Biochemist: Which surface does this nanobody cover? Its target is a GNAT acetyltransferase domain-containing protein from Kroppenstedtia, possibly just one domain of it.

The target sequence is MSFLHLTLTLNPVPPELNTRLQSARSLPGVRFFTLAEIPDDQACRQRLYPLVREGVLDDPGHGSGFESYADFCEKIYPRCYRDHAATQFLAASGEEWIGLCSLILNGDHTARAGLTVVKQPGRGQGIATELKRRSILACLNHGIRRVTTRVYETNHPMLTINRRLGFTEETG

The starting nanobody is QVQLVESGGGLVQPGRSLRLSCAASGYTIKDELLAWYRQAPGKQRELVASINIKDITNYADSVKGRFTISRDNGKNTVYLQMNSLKPEDTAVYYCNVMINNYWGQGTQVTVSS

Predicted complex (target, then binder):
């Protein structure tokens, strides 16, 4: 089990990426928003937890399984999500949250792209692509010059999305 | 309802200047990544200039040194100052809120003798 470490350089923005960033997807019945638009309450945590859990299940680096809801609320949600709410990109169909793309901005013009997950009914419809597009534009909005991420080496759909955005494998 | 309304286009002689404005309503631009695009007849739409939340700007090579993007958050408006205009700058110019992909209707700029 291993991860590929990928990097996207935004200084300058690659020409092919500019084209994809202009190609916003219209997805009828799907709302896109950030966690910053959502009140910090129990309803938010209850909606976010199952989505994060599904994404973590797809992450072989977790070894022992999932964190409990209590652990999520105490240890993960504040530090990894609420503290970075403006760059936690979400998609919903009706009341159901069906997609998440996590982005954490660092203070040195770098960012780390974290968990990306789309629930099974929404896969193959471009939701992950649109979430990633929004996350990269947020990087540009905040003056980020370099984005790093790691992707499980057998996660071919995510590797394809990231490579189309211009992420390349690091040599070290 | 979000509305972006461009103005300030027109017909000008080469070497002259124009200032485009894009007024937003139903949406606040102060924390947004904003852009001007242009599209000449028969060509693909291209990014001309962008300005981020920290007022850091980026320009297409063809307009560097001649065009300046700016914003006035108090007026909820983004601007494009276009100096030393050339015939190849002839296009419809659009303002854009990049993340949520909102577009204005466009304003025509024609540079001709």
């Amino acid at each position: 089990m291993s991860f590929l470490h990928l990097t996207l350089t935004l200084n300058p923005v690659p020409p092919e990426l500019n084209t994809r960033l202009q190609s916003a997807r219209s997805l009828p019945g799907v709302r896109f928003f950030t966690l910053a638009e959502i009140p910090d309450d129990q309803a938010c945590r209850q909606r976010l937890y199952p989505l994060v859990r599904e994404g973590v299940l797809d992450d072989p680096g977790h070894g022992s399984g999932f964190e409990s809801y209590a652990d999520f609320c105490e240890k993960i949600y504040p530090r990894c999500y609420r503290d970075h709410a403006a760059t936690q990109f979400l998609a919903a169909s009706g009341e159901e949250w069906i997609g998440l793309c996590s982005l954490i901005l660092n203070g040195d013009h770098t960012a780390r792209a974290g968990l990306t997950v789309v629930k099974q009914p929404g896969r193959g419809q471009g939701i992950a692509t649109e979430l990633k597009r929004r996350s990269i534009l947020a990087c540009l909005n905040h003056g980020i010059r370099r984005v790093t991420t790691r992707v499980y080496e057998t996660n071919h759909p995510m590797l394809t999305i990231n490579r189309r955005l211009g992420f390349t494998e690091e040599t070290g | 309802q979000v509305q972006l309304v461009e103005s300030g286009g027109g017909l000008v002689q080469p070497g002259r200047s124009l200032r485009l404005s894009c007024a937003a309503s139903g949406y606040t631009i102060k924390d947004e990544l904003l852009a001007w695009y242009r599209q000449a007849p028969g060509k693909q739409r291209e990014l001309v200039a962008s300005i981020n939340i920290k007022d850091i700007t980026n320009y297409a090579d063809s307009v560097k040194g001649r065009f300046t993007i700016s914003r006035d958050n108090g007026k909820n408006t983004v601007y494009l100052q276009m100096n030393s205009l050339k015939p190849e700058d002839t296009a419809v110019y659009y303002c854009n809120v990049m993340i949520n992909n909102y577009w204005g209707q466009g304003t025509q700029v024609t540079v001709s003798s």

Structural biologist: Mainly one face of a target helix, from Arg133 to His142, plus a patch at Gln22 and Ala24. Numbering is sequential along each chain, with no antibody scheme. All structures and outcomes here are computed, not measured. Each candidate is made from the best design so far, the current lead, and compared with it.

Biochemist: Briefly, what does p.Met98Tyr/p.Asn100Asp do to binding?

Structural biologist: It is predicted to impair it severely. In the binder's CDR3, Met98 lies against target Leu137 and hydrogen-bonds through its backbone to Arg133, while Asn100 hydrogen-bonds to target Arg134. The variant has no reliable placement. A rigid ring may fit poorly where flexible methionine sits, but either mutation could be responsible.

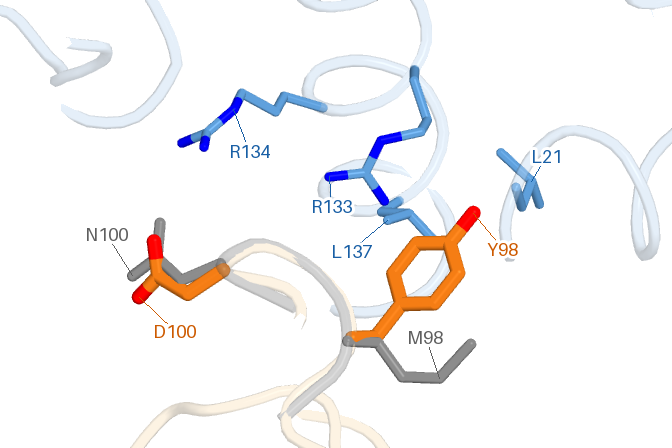
The p.Met98Tyr/p.Asn100Asp variant is overlaid on the lead's pose near Arg133, Arg134 and Leu137, with old side chains gray, new ones orange and target residues blue. The close-ups each come from a single predicted structure, whose polar contacts are dashed; some don't hold up in repeat predictions, and the text doesn't count them.

Biochemist: Compare p.Ile99Val with the current lead. Which binds more tightly?

Structural biologist: The lead, by a wide predicted margin. Ile99 of CDR3 nestles among target Arg134, Leu137 and Ala138, its backbone bonding to Arg133. Valine is only one carbon shorter, yet the complex becomes uncertain, suggesting that this spot needs filling precisely.

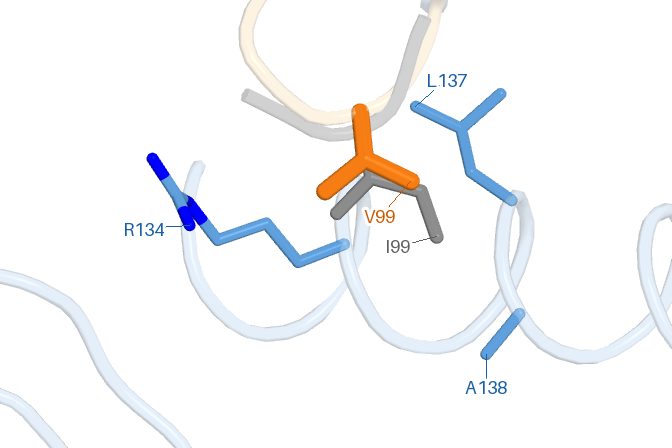
The p.Ile99Val site is shown with target Arg134, Leu137 and Ala138.

Biochemist: Predict the consequence of p.Asn52Asp for target engagement.

Structural biologist: Probably no change, so the lead stays. Asn52 in CDR2 hydrogen-bonds to the target backbone at Leu140 and Asn141. Aspartate loses those bonds but still rests against Asn141, so a small polar shape may matter more than the bonds themselves.

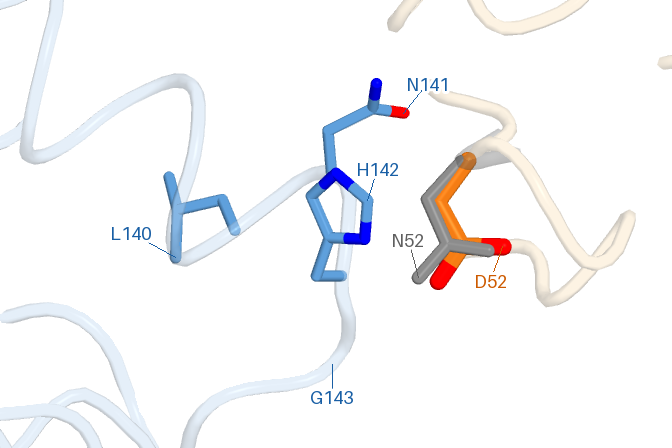
Target Leu140, Asn141, His142 and Gly143 appear with p.Asn52Asp.

Biochemist: How about p.Leu33Ile and binding?

Structural biologist: The prediction is much weaker binding. Leu33 in CDR1 covers target Leu137, Leu140 and Asn141, and its backbone hydrogen-bonds to Asn141. Isoleucine gives no dependable pose. It is just as hydrophobic but branches nearer the backbone, which may spoil the fit against the helix.

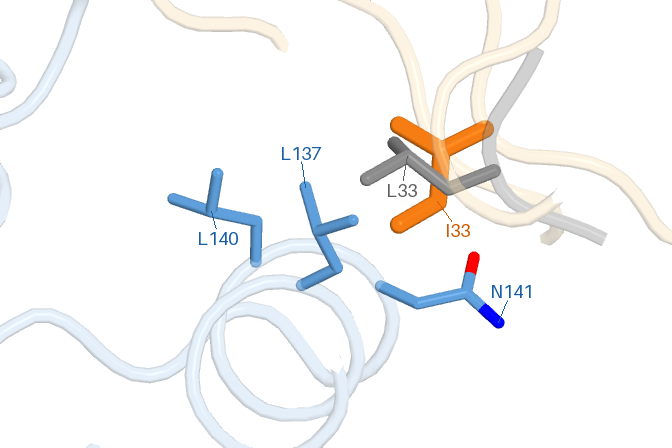
The p.Leu33Ile site is shown with target Leu137, Leu140 and Asn141.

Biochemist: Which binds more tightly, p.Ile56Glu/p.Asn101Asp or the current lead?

Structural biologist: The variant, in the predictions, and it becomes the lead with both mutations. Ile56 in CDR2 has no stable contact, whereas glutamate grazes target Gly143 and Arg145. In CDR3, Asp101 rests on target Ala24 as asparagine does. Elsewhere, binder Lys54 now leans on target His142 and hydrogen-bonds to its backbone, while binder Asn52 loses its bond to the Asn141 backbone. Negative charge may suit this arginine-rich surface, but neither mutation can be credited alone.

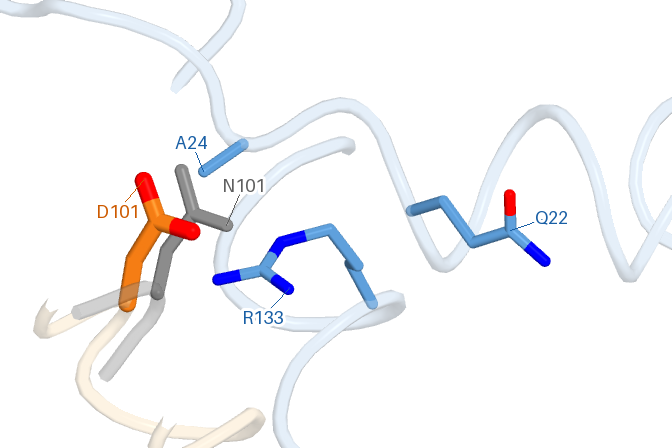
Target Gln22, Ala24 and Arg133 appear with p.Asn101Asp.

Biochemist: What would p.Glu56Asp do to engagement?

Structural biologist: Probably nothing, and Glu56 stays. The shorter acid still brushes target Gly143 but no longer reaches Arg145. That light arginine contact seems to contribute little.

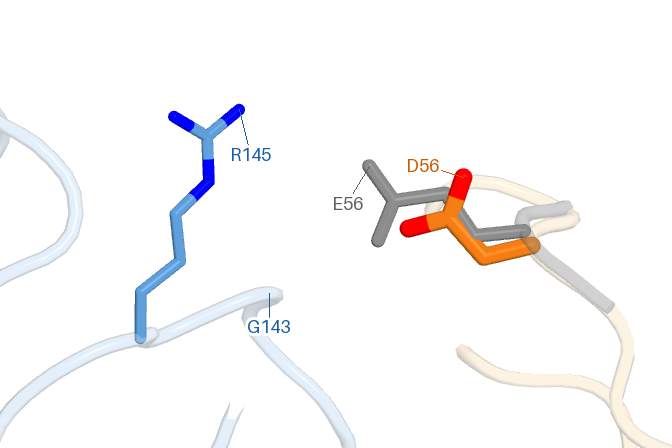
The p.Glu56Asp site is shown with target Gly143 and Arg145.

Biochemist: Briefly, p.Ile53Phe/p.Asn100Leu and binding?

Structural biologist: A large predicted loss. Ile53 in CDR2 lies against target Asn141 and His142, and its backbone hydrogen-bonds to both the backbone and side chain of Asn141. The variant cannot be placed with confidence. Phenylalanine may crowd that spot, and leucine cannot reproduce the side-chain bond from binder Asn100 to target Arg134, but their effects are inseparable here.

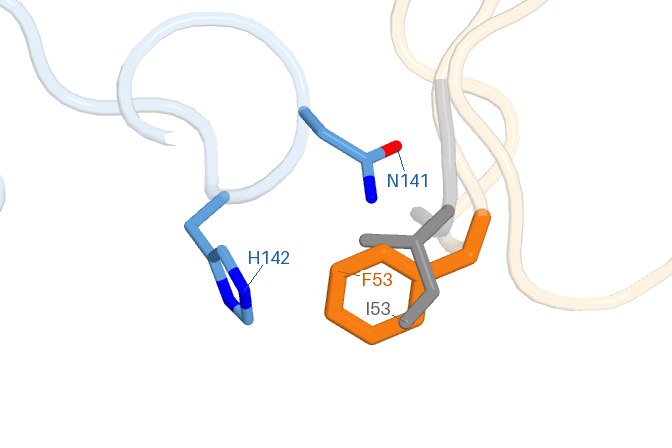
Target Asn141 and His142 appear with p.Ile53Phe.

Biochemist: Compare p.Ile53Asp with the current lead.

Structural biologist: The lead is expected to bind far more tightly. With aspartate, no convincing pose emerges. Although target Asn141 and His142 are polar, isoleucine offers them a nonpolar surface and may shield the backbone bonds from water. A carboxylate there would be costly to bury.

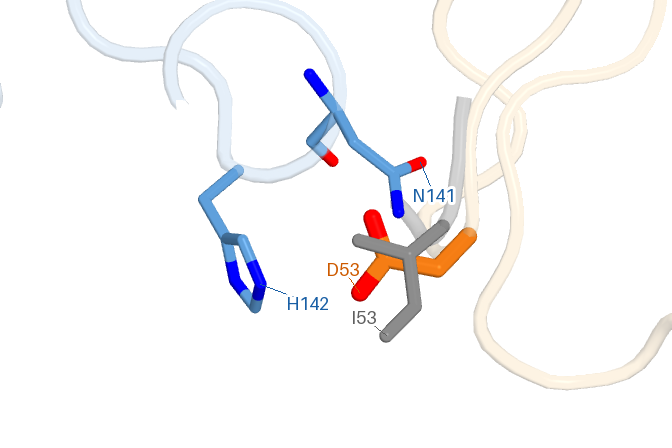
The p.Ile53Asp variant is overlaid on the lead's pose beside target Asn141 and His142.

Biochemist: What do you predict for engagement with p.Ile99Asp?

Structural biologist: Probably much weaker engagement, with no trustworthy pose. Target Arg134 might look like a partner for an acid, but binder Ile99 also touches Leu137 and Ala138. Aspartate presumably leaves that hydrophobic patch underfilled while bringing a charge into it.

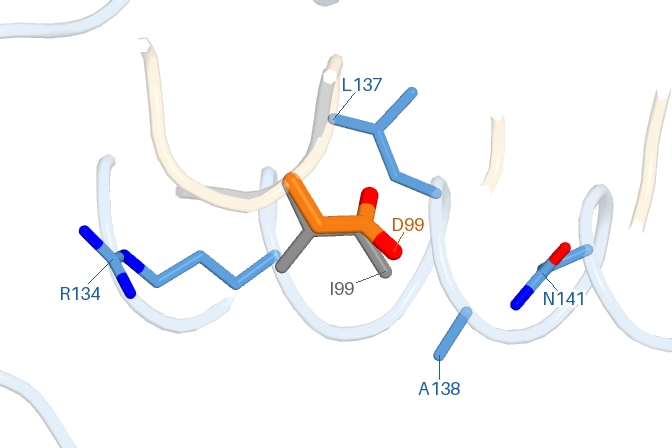
The p.Ile99Asp variant is overlaid on the lead's pose near target Arg134, Leu137, Ala138 and Asn141.

Biochemist: And the effect of p.Ile99Ala on binding?

Structural biologist: It is predicted to impair it greatly. Isoleucine's close packing gives way to glancing contact with target Arg133, Arg134 and Leu137, and binder Asn100 loses its hydrogen bond to Arg134. The larger side chain seems to hold its CDR3 neighbor in place too.

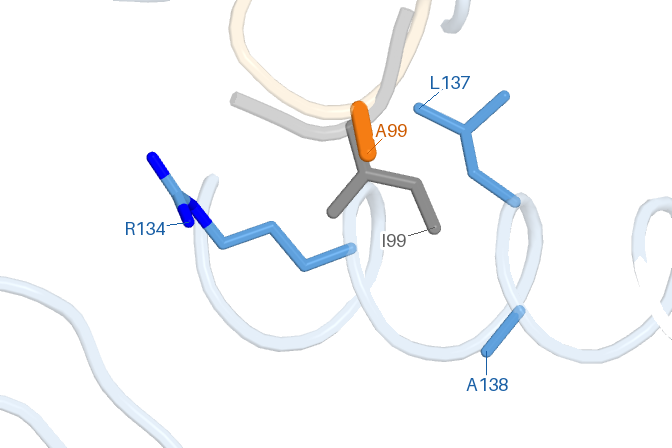
The p.Ile99Ala site is shown with target Arg134, Leu137 and Ala138.

Biochemist: Between p.Asn52Leu and the current lead, which binds more tightly?

Structural biologist: The lead, by far, in the models. Binder Asn52 bonds to the backbone of target Leu140 and rests against Asn141, while leucine leaves the pose unresolved. Since aspartate is tolerated without that bond, the likelier problem is a bulkier, nonpolar group against the exposed backbone at the helix end.

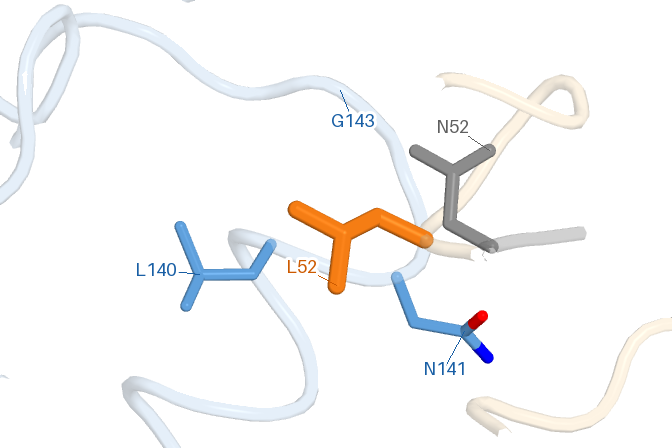
The p.Asn52Leu variant is overlaid on the lead's pose near target Leu140, Asn141 and Gly143.

Biochemist: Predict how p.Ile99Phe affects engagement.

Structural biologist: Probably far weaker engagement. The snug fit against target Arg134, Leu137 and Ala138 gives way to an uncertain complex. The ring may be too large or too flat. Taken with valine, alanine and aspartate, this suggests that the site selects isoleucine's size and shape as well as its hydrophobicity.

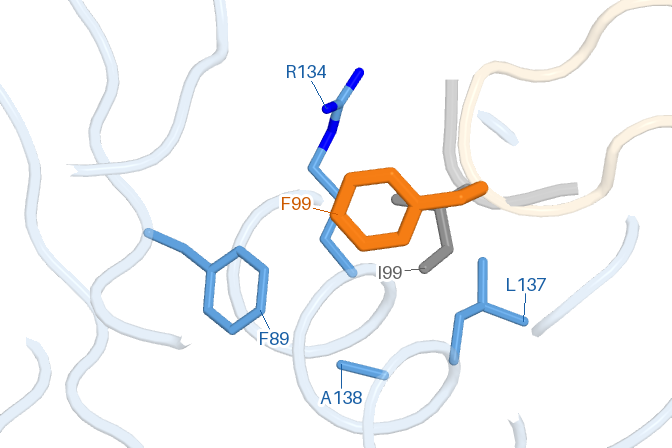
Target Phe89, Arg134, Leu137 and Ala138 appear with p.Ile99Phe.

Biochemist: Briefly, what does p.Leu34Asn/p.Lys54Ile do to binding?

Structural biologist: It weakens predicted binding sharply. Binder Lys54 lies on target His142 and bonds to its backbone, whereas isoleucine only skims Asn141 and Gly143. Position 34 in CDR1 has no steady target contact with either residue, but it usually points into a nanobody's core, where asparagine could be disruptive. Either mutation, or both, may account for the loss.

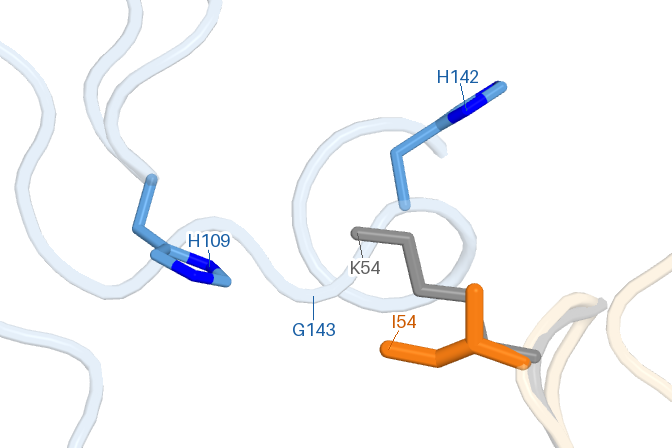
The p.Lys54Ile site is shown with target His109, His142 and Gly143.

Biochemist: Compare p.Asp31Val with the current lead.

Structural biologist: The lead is predicted to bind more tightly. This CDR1 position keeps its backbone hydrogen bond to target Asn141. What disappears is in CDR3: the bonds from the Ile99 backbone to target Arg133 and from Asn100 to target Arg134. The effect may be indirect, through loop shape, since the local contacts don't explain it.

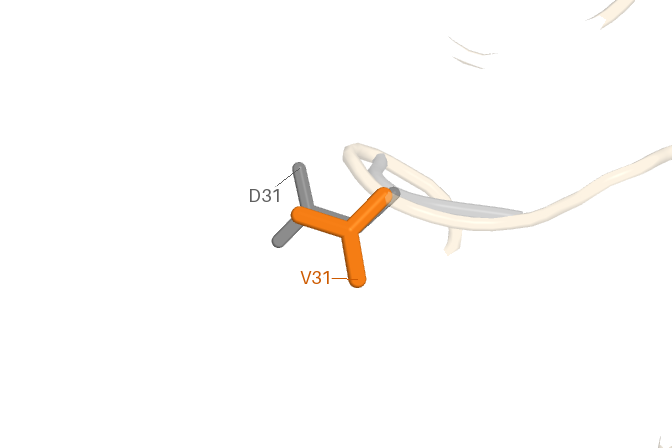
The p.Asp31Val site is shown, with no target residue near enough to draw.

Biochemist: What consequence do you expect from p.Leu33Arg/p.Asn52Tyr?

Structural biologist: Probably much weaker engagement. In the current lead, binder Leu33 touches target Leu137 and Asn141, and binder Asn52 sits by Leu140 and Asn141. The variant finds no settled position. Both replacements are larger and could crowd the helix, though this pair cannot show which matters.

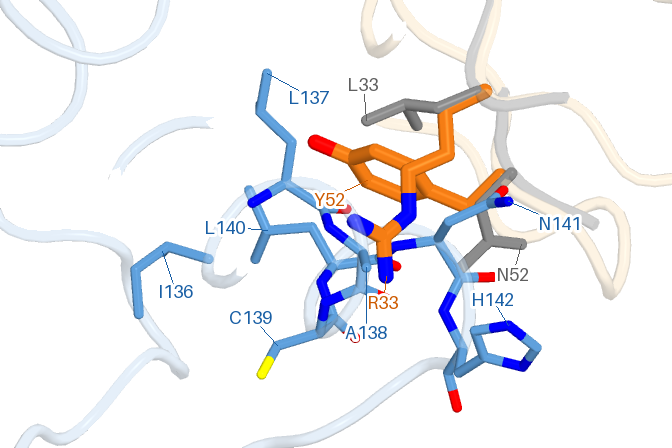
The p.Leu33Arg/p.Asn52Tyr variant is overlaid on the lead's pose beside target residues Ile136 to His142.

Biochemist: How about p.Ile53Glu and binding?

Structural biologist: It is computed to impair it heavily, with no credible pose to replace isoleucine's packing on target Asn141 and His142. Extra length does no better than aspartate, consistent with this position needing nonpolar contact rather than negative charge.

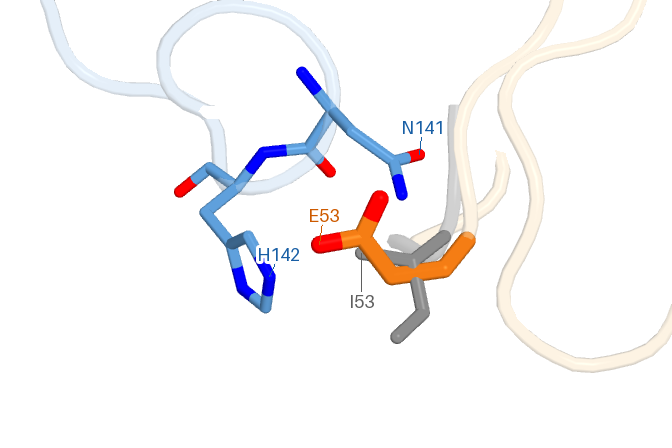
The p.Ile53Glu variant is overlaid on the lead's pose beside target Asn141 and His142.

Biochemist: Which binds more tightly, p.Leu33Arg alone or the current lead?

Structural biologist: The lead, by a large predicted margin. Arginine by itself is enough to leave the pose in doubt, so the earlier pair tells us little about tyrosine. A long, charged side chain probably cannot reproduce leucine's compact fit against target Leu137 and Asn141, a fit that even isoleucine seems to miss.

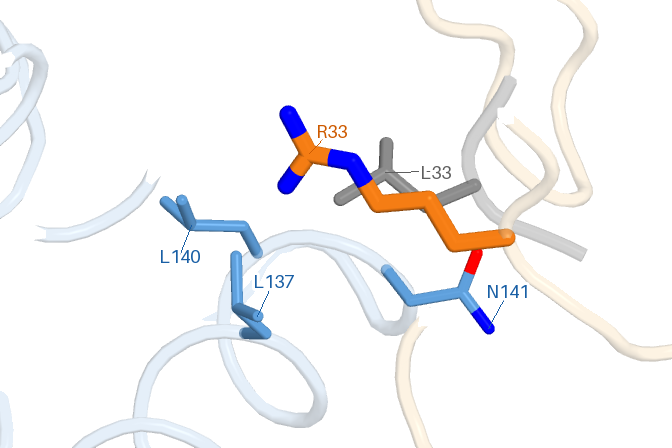
Target Leu137, Leu140 and Asn141 appear with p.Leu33Arg.

Biochemist: Predict the consequence of p.Asp55Gly for target engagement.

Structural biologist: Probably stronger engagement, and it becomes the lead. Neither aspartate nor glycine at this CDR2 position touches the target consistently, so contacts don't explain the gain. Glycine allows backbone angles that other residues resist, and might ease the turn next to binder Ile53 and Lys54.

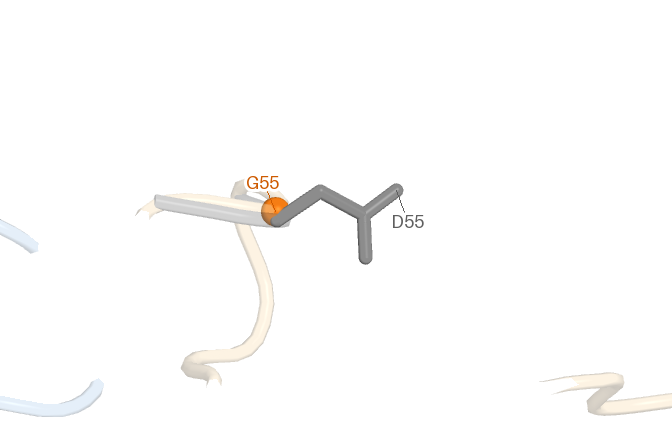
The p.Asp55Gly site is shown, with no target residue near enough to draw.

Biochemist: Which design is best overall?

Structural biologist: The one carrying p.Asp55Gly/p.Ile56Glu/p.Asn101Asp. It is predicted to bind far better than the start, and its interface is modelled with confidence.

Its sequence is QVQLVESGGGLVQPGRSLRLSCAASGYTIKDELLAWYRQAPGKQRELVASINIKGETNYADSVKGRFTISRDNGKNTVYLQMNSLKPEDTAVYYCNVMINDYWGQGTQVTVSS

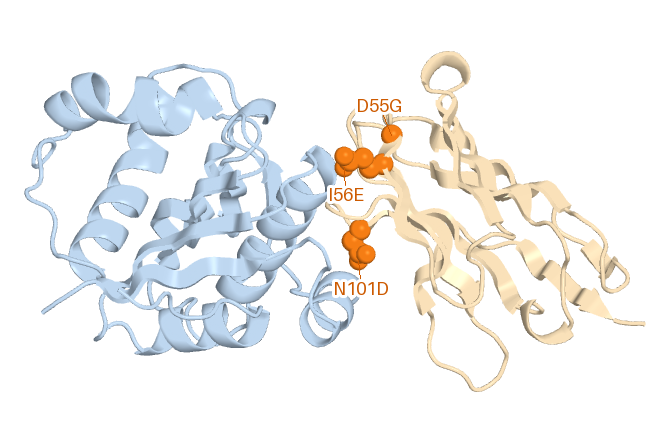
The whole final complex shows the target in pale blue, the binder in pale orange and side chains that differ from the start as orange spheres.

Biochemist: So what does this target want from a binder?

Structural biologist: The predictions favor a close fit to its helix. Target Asn141 receives backbone hydrogen bonds from binder Asp31, Leu33 and Ile53. Around it, they favor precisely shaped aliphatic side chains: Leu33 on target Leu137 and Asn141, Ile53 on Asn141 and His142, and Ile99 among Arg134, Leu137 and Ala138. Binder position 52 suits a small polar residue, asparagine or aspartate.

The best design also has Lys54 on target His142, Met98 on Leu137 with a backbone bond to Arg133, and Asn100 bonded to Arg134, although none is mutated alone. Framework Tyr37 and Leu47 touch target Gln22 and remain untested.

The gains come at the binder's edges, from glycine at 55 and from acids introduced together at 56 and 101. The predictions argue against charge at 33, 53 or 99, leucine at 52 and valine at 31. Even conservative swaps, isoleucine at 33 or valine at 99, are expected to cost a great deal.